Student: The target is a TIGR03668 family PPOX class F420-dependent oxidoreductase from an Actinomycetes bacterium.

Target sequence: MPGGSCAGIDELPEAARGILEAARRAFLSTVAADGQPHTVPVCFALRDGAVVTAVDHKPKRGGELARITNIKGHPQAALAVDRWDEDWRRLGWVMLQGEAAVEGPGSADAELAARYPQYRDRPPEGVVISLQPKRIIYWTWTP

Starting minibinder: HHRRRASSAFLRPLWEKMLAILIAAFLRYIRRNGDDDDEDEFDRALMRLFRRFMRQMFRLQFGDDDDEFDDFMN

A model of the two together, with the target as the first chain:
Amino acid sequence: MPGGSCAGIDELPEAARGILEAARRAFLSTVAADGQPHTVPVCFALRDGAVVTAVDHKPKRGGELARITNIKGHPQAALAVDRWDEDWRRLGWVMLQGEAAVEGPGSADAELAARYPQYRDRPPEGVVISLQPKRIIYWTWTP
Amino acid sequence: HHRRRASSAFLRPLWEKMLAILIAAFLRYIRRNGDDDDEDEFDRALMRLFRRFMRQMFRLQFGDDDDEFDDFMN
């Protein structure tokens, strides 16, 4: 069963890299102070060996989103993408693991607009999370 | 030929749930163990969890036959 690990996006095998480049939805996981994982679906883009994702809207009531609080307290995070197909030979996933940081709004507008029509029309309003991978684990049915 | 036993409407959400579980397992592992742990052992444990999930998907799609699953995955 072909799977593996590497240290950076540039080292991914072609099959796994294709999954990362084609995916338009990812799962972002962060860890609360009590150790509880928090996982949400996100849009994302690639930026210079990192992945970036933005919060769509500013908080209306002043509350900080759990994933932002979590990253500030514990910067280790993970992002996973997949390819689902009813032909299971096309199945695969990639999990990027590393350190996340919070950036100001707009820092990933160009990268996100390149991947998402809705962001070309209206850039996301909230902060940006960047994840610098330190370890990537992947699996593809077909190498 | 394998016979289908479950609609595809259930398989994709199950696949997505499993991916979230794999990520969460990794984050619990790092939180508890830090950077000094045996990464190869964790990778093997993660792959065992994923293989168990694929077995459940196979059972839902094709019925219970562990020998058929092993052939299918190898």
């Amino acid at each position: 069963m072909p799977g593996g690990s590497c240290a950076g996006i540039d080292e991914l095998p072609e099959a796994a890299r294709g999954i990362l480049e084609a995916a338009r939805r990812a799962f972002l996981s962060t860890v609360a102070a009590d150790g509880q994982p928090h996982t949400v679906p996100v849009c994302f883009a690639l930026r210079d060996g990192a992945v970036v994702t933005a919060v769509d809207h500013k908080p209306k009531r002043g509350g900080e989103l759990a994933r932002i609080t979590n990253i500030k307290g514990h910067p280790q995070a993970a992002l996973a993408v997949d390819r689902w197909d009813e032909d299971w030979r096309r199945l695969g996933w990639v999990m990027l693991q590393g350190e996340a940081a919070v950036e100001g709004p707009g820092s990933a507008d160009a990268e996100l607009a390149a991947r998402y029509p809705q962001y070309r029309d209206r850039p996301p309003e909230g902060v940006v999370i960047s994840l610098q991978p330190k370890r990537i684990i992947y699996w593809t049915w077909t190498p | 030929h394998h016979r289908r036993r479950a609609s595809s409407a259930f398989l994709r959400p199950l696949w997505e749930k499993m991916l979230a579980i794999l990520i969460a397992a990794f984050l619990r592992y790092i939180r508890r163990n830090g950077d000094d742990d045996d990464e190869d052992e964790f990778d093997r444990a993660l792959m065992r969890l994923f293989r168990r999930f694929m077995r459940q998907m196979f059972r839902l799609q094709f019925g219970d036959d562990d020998d058929e699953f092993d052939d299918f995955m190898n």

Tutor: Every structure and binding outcome here is a computational prediction, not a measurement.

Student: The first step is F50I, in the binder's second helix. What happens?

Tutor: Phe50 rests against target Met1, Trp93 and Trp139. The mutation is strongly disfavored by the calculation. Ile still reaches the tryptophans but loses Met1, and probably covers their rings less well than a flat aromatic group.

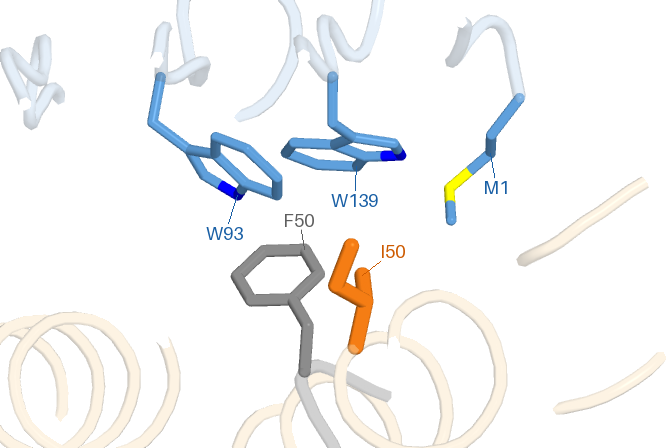
F50I beside target Met1, Trp93 and Trp139, with the old side chain gray, the new one orange and target residues blue. Each close-up shows one of several predicted models, with close polar atoms joined by dashes; a bond that most other predictions lack is treated as absent in the text.

Student: What about R12Y, in the first helix?

Tutor: Arg12 touches target Trp84 and lies near the like-charged Arg25. The variant is expected to be a weaker binder. Tyr keeps Trp84 and hydrogen-bonds to Arg25, which looks useful, so these contacts don't explain the result.

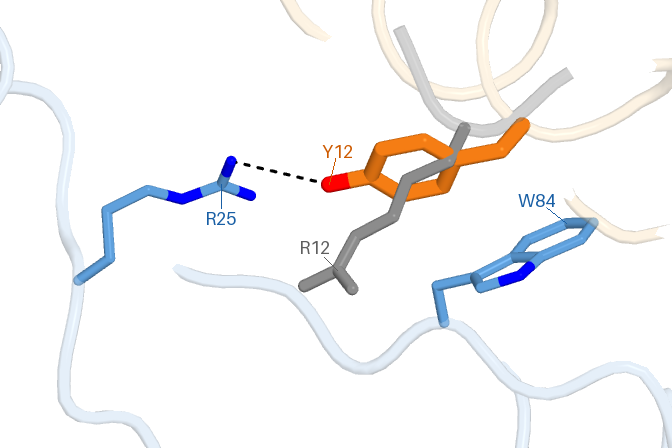
R12Y with target Arg25 and Trp84.

Student: And L19Y, further along that helix?

Tutor: Leu19 sits against target Asp82 and Trp93. This mutation is predicted to be harmful. Tyr extends to target Phe27 and Met95 and hydrogen-bonds to the backbone of Ala80 and Val81, but binder Trp15, Ile23 and Ala24 lose contacts. The larger ring may displace the helix.

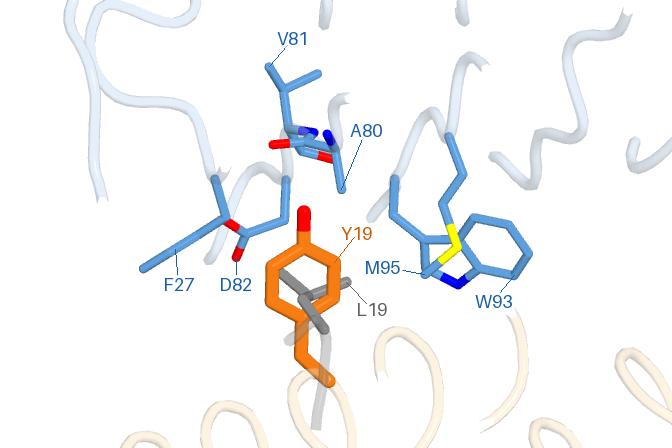
L19Y among target Phe27, Ala80, Val81, Asp82, Trp93 and Met95.

Student: How does F50K fare?

Tutor: It replaces the ring lying against target Met1, Trp93 and Trp139, and is computed to be highly unfavorable. No reliable bound arrangement emerges. Burying a charge there is probably costly, though the Ile result suggests that losing the ring is damaging in itself.

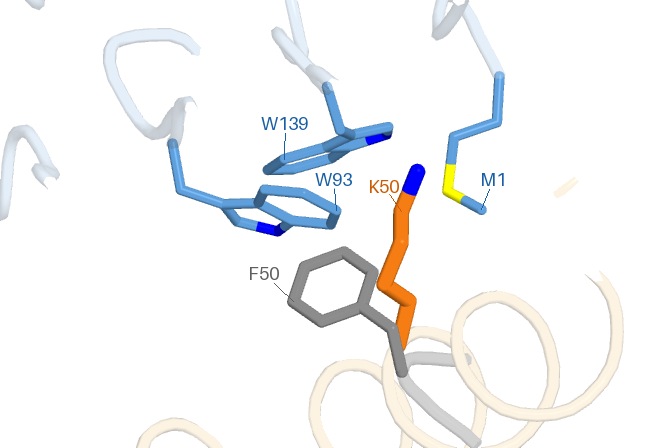
F50K laid onto the parent's pose, with target Met1, Trp93 and Trp139.

Student: What if W15P, I23A, F26Y and R28A come together?

Tutor: All lie in the first helix. Trp15 hydrogen-bonds to target Asp82 and nestles among Trp84, Leu91, Trp93 and Trp139. Ile23 meets target Ser29, Ala80 and Met95; Phe26 meets Ala78, Met95 and Gln97; Arg28 meets Pro37. The calculation strongly disfavors the set, and the binder's placement becomes uncertain. Proline can break a helix and alanine removes packing, but no single mutation can be blamed.

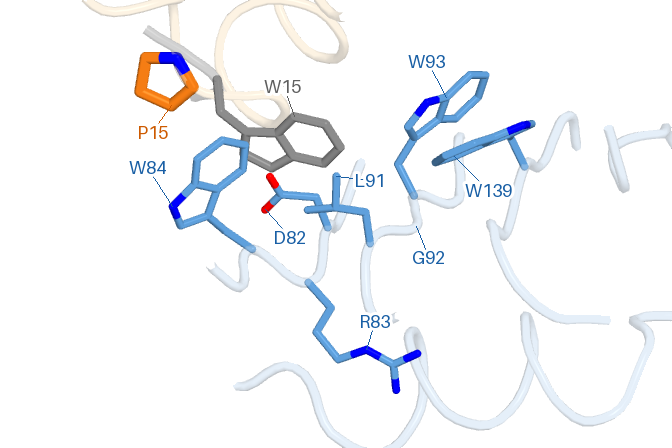
W15P with target Asp82, Trp84, Leu91, Trp93 and Trp139.

Student: And W15M alone?

Tutor: This removes the same ring from beside target Asp82 and the tryptophans. A much weaker binder is expected, again without a dependable pose. Met suits helices but has neither a broad face nor a hydrogen-bond donor, so Trp itself seems to matter.

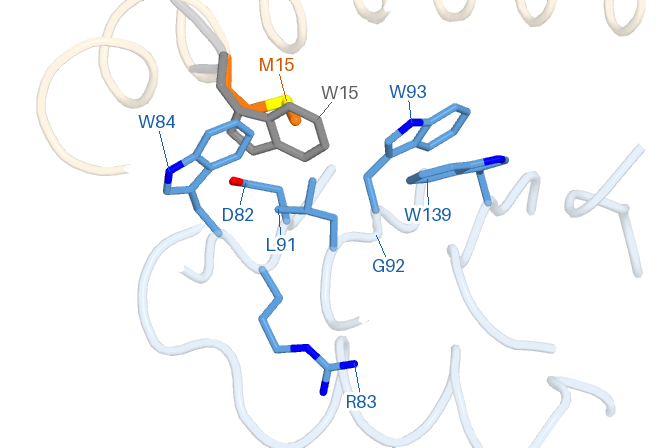
W15M with target Asp82, Trp84, Leu91, Trp93 and Trp139.

Student: What does E39D do in the second helix?

Tutor: Glu39 forms a salt bridge with target Arg135. Shortening it is predicted to be harmless, with no gain. Asp keeps the bridge and adds a hydrogen bond involving backbone, so either acid appears to serve.

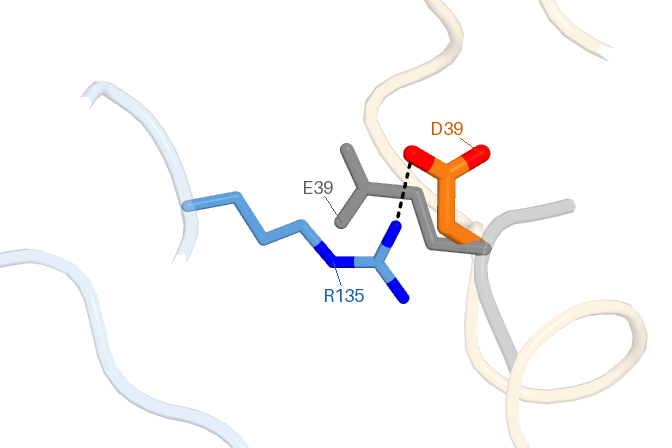
E39D with target Arg135.

Student: And R12K?

Tutor: Arg12, again, lies against target Trp84 near Arg25. The calculation is indifferent. Lys keeps Trp84 and avoids the close approach to Arg25. Taken with Tyr, this suggests that the repulsion costs little and that a flexible side chain fits better here.

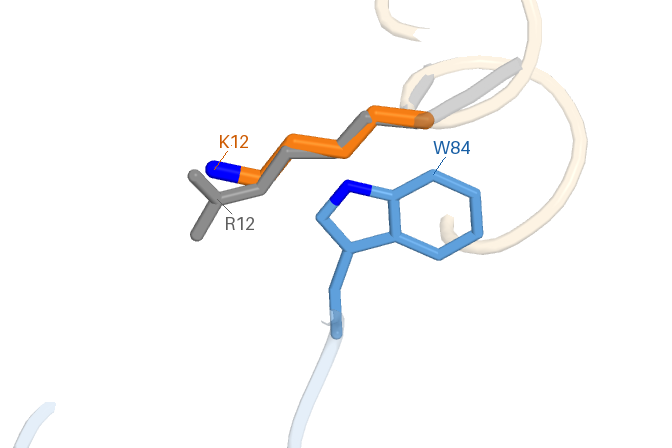
R12K with target Trp84.

Student: How about L19A?

Tutor: Leu19 bridges target Asp82 and Trp93, and trimming it is computed to be unfavorable. Ala keeps only Asp82. With Tyr also disfavored, the site seems to prefer a medium-sized hydrophobic residue.

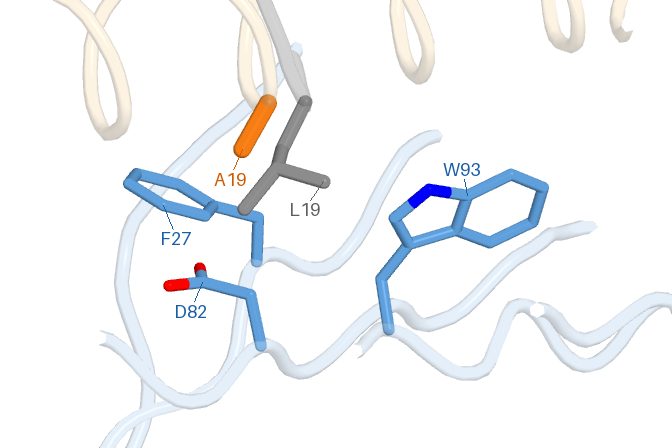
L19A with target Phe27, Asp82 and Trp93.

Student: What of R4L, in the binder's opening loop?

Tutor: Arg4 has no consistent partner on the target. The mutation is predicted to be neutral. Leu touches target Arg89 and makes a backbone-to-backbone hydrogen bond with Trp88, but such contacts may be worth little in a mobile tail. The starting design remains the parent sequence.

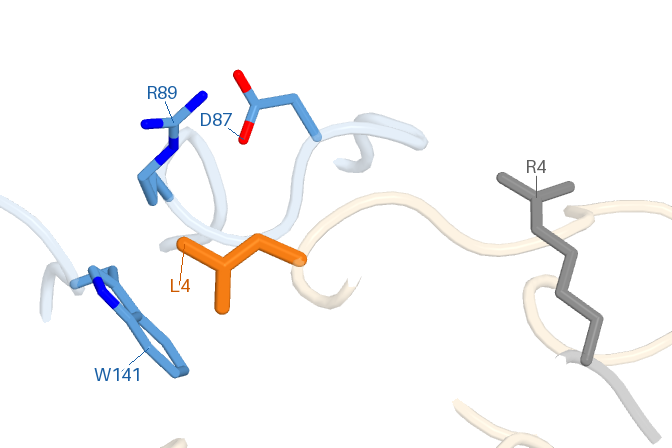
R4L, with the old binder laid onto the new pose, near target Asp87, Arg89 and Trp141.

Student: What does F26Y do by itself?

Tutor: Phe26 lies over target Ala78, Met95 and Gln97. This mutation is favored by the calculation and enters the parent sequence. Tyr preserves those contacts and hydrogen-bonds to target Gln76, so its hydroxyl probably suits the patch's polar edge. The earlier combination masked this benefit.

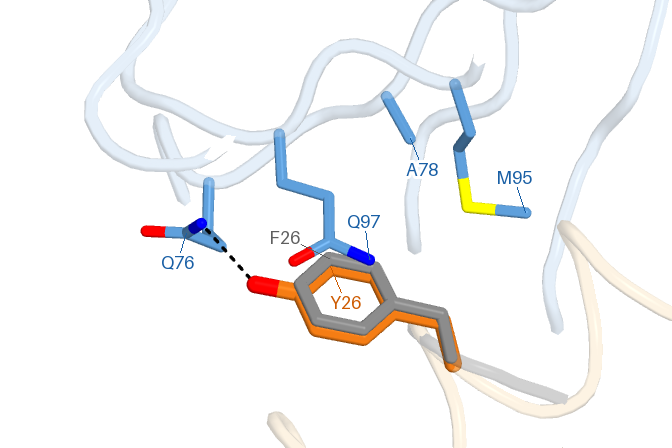
F26Y with target Gln76, Ala78, Met95 and Gln97.

Student: And E39Y on that parent?

Tutor: Here Glu39 touches target Arg135 without a salt bridge. Predicted binding hardly changes, and the parent stays. Tyr also leans on Arg135, suggesting that this position doesn't require a charge.

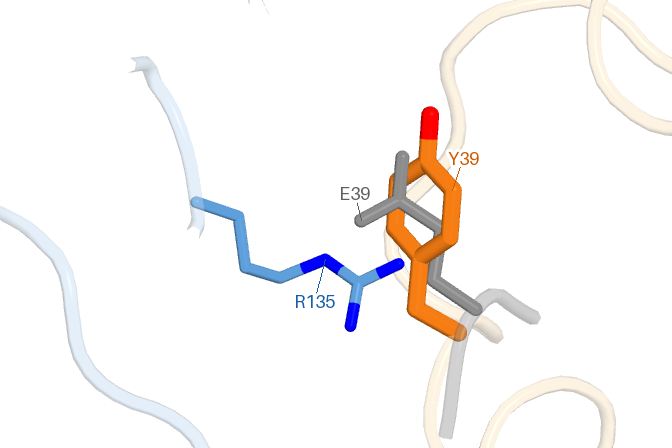
E39Y with target Arg135.

Student: What about I23L?

Tutor: Ile23 now contacts target Phe27, Ser29, Ala80 and Met95. The variant is expected to be a stronger binder and becomes the parent sequence. Leu trades Phe27 for Ala78 and keeps the rest. Its branching may fit this surface better, and Leu generally favors a helix more than Ile does.

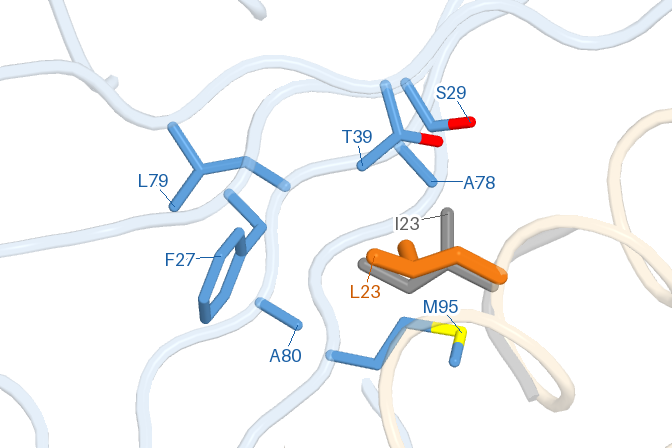
I23L with target Phe27, Ser29, Ala78, Ala80 and Met95.

Student: And R28L?

Tutor: Arg28 rests on target Pro37. The swap is predicted to be harmful and is dropped. Leu still touches Pro37, but binder Leu27 loses that proline and binder Arg31 loses target His74. The helix end may shift, though the cause is unclear.

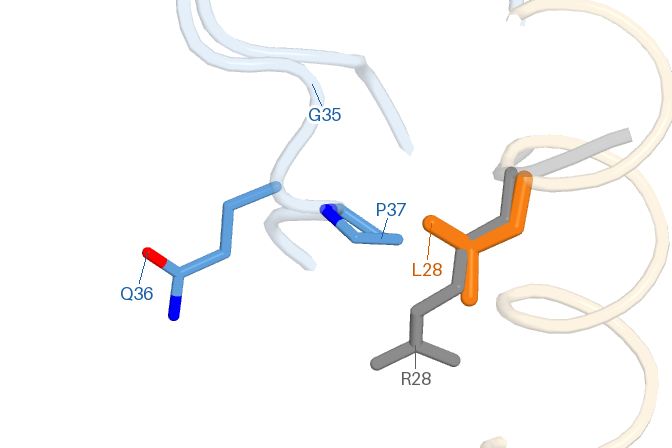
R28L with target Gly35, Gln36 and Pro37.

Student: How do E16D, A20I, F58W and E68A fare together?

Tutor: In the first helix, Glu16 forms a salt bridge with target Arg25, while Ala20 has no lasting contact. Phe58, in the second, touches target Trp88; Glu68, in the third, has no regular partner. The set is computed to be favorable, and all four join the parent sequence. Asp16 keeps the bridge, though near the target's like-charged Asp82. Ile20 reaches target Phe27 and Thr39, Trp58 stays on Trp88, and Ala68 remains unengaged. Ile20 plausibly fills a gap, but no mutation can be credited separately.

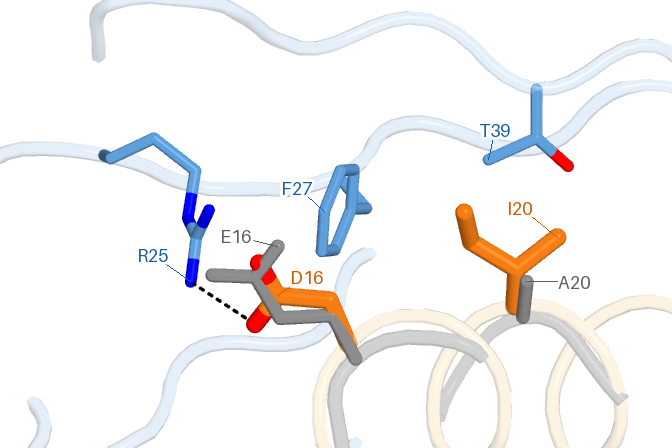
E16D and A20I with target Arg25, Phe27 and Thr39.

Student: What about Q61A, in the second helix?

Tutor: Gln61 only grazes target Trp88. The mutation is predicted to be harmless but no better, so it is left out. Ala settles against Trp88, suggesting that the long polar side chain contributes little.

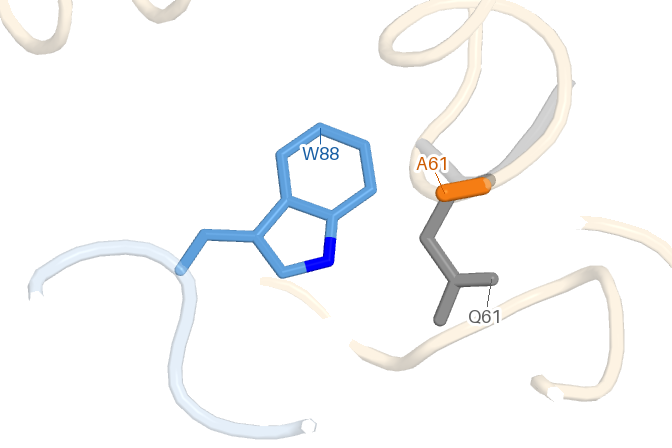
Q61A with target Trp88.

Student: Which design comes out best overall?

Tutor: The one carrying E16D, A20I, I23L, F26Y, F58W and E68A. It is expected to be a much stronger binder than the start, with a confidently modelled interface.

Final sequence: HHRRRASSAFLRPLWDKMLIILLAAYLRYIRRNGDDDDEDEFDRALMRLFRRFMRQMWRLQFGDDDDAFDDFMN

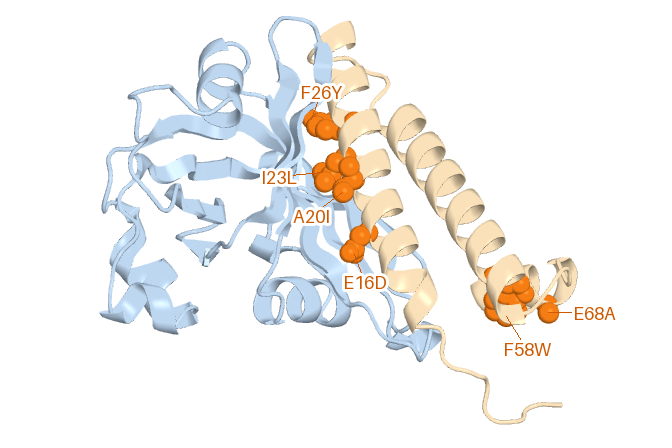
The final complex, with the target pale blue, the binder pale orange and side chains that differ from the start as orange spheres.

Student: What does this target want from a binder?

Tutor: The predictions favor large aromatics against the target's tryptophan-rich surface: binder Trp15 by Asp82, Trp84 and Trp93, and Phe50 by Trp93 and Trp139. Along the first helix they favor Leu at 19 and 23 and Tyr at 26, although Tyr26's hydrogen bond to target Gln76 is absent from the final model. Binder Ile20 against target Phe27, Asp16 against Arg25 and Trp58 against Trp88 are supported only as part of a group.

Binder acids at 39, 40 and 43 pair with target Arg135, though 39 also tolerates Tyr. Position 12 accepts Arg or Lys, and 4 and 61 seem permissive. The calculations argue against giving up the rings at 15 or 50, Ala or Tyr at 19, Tyr at 12 and Leu at 28.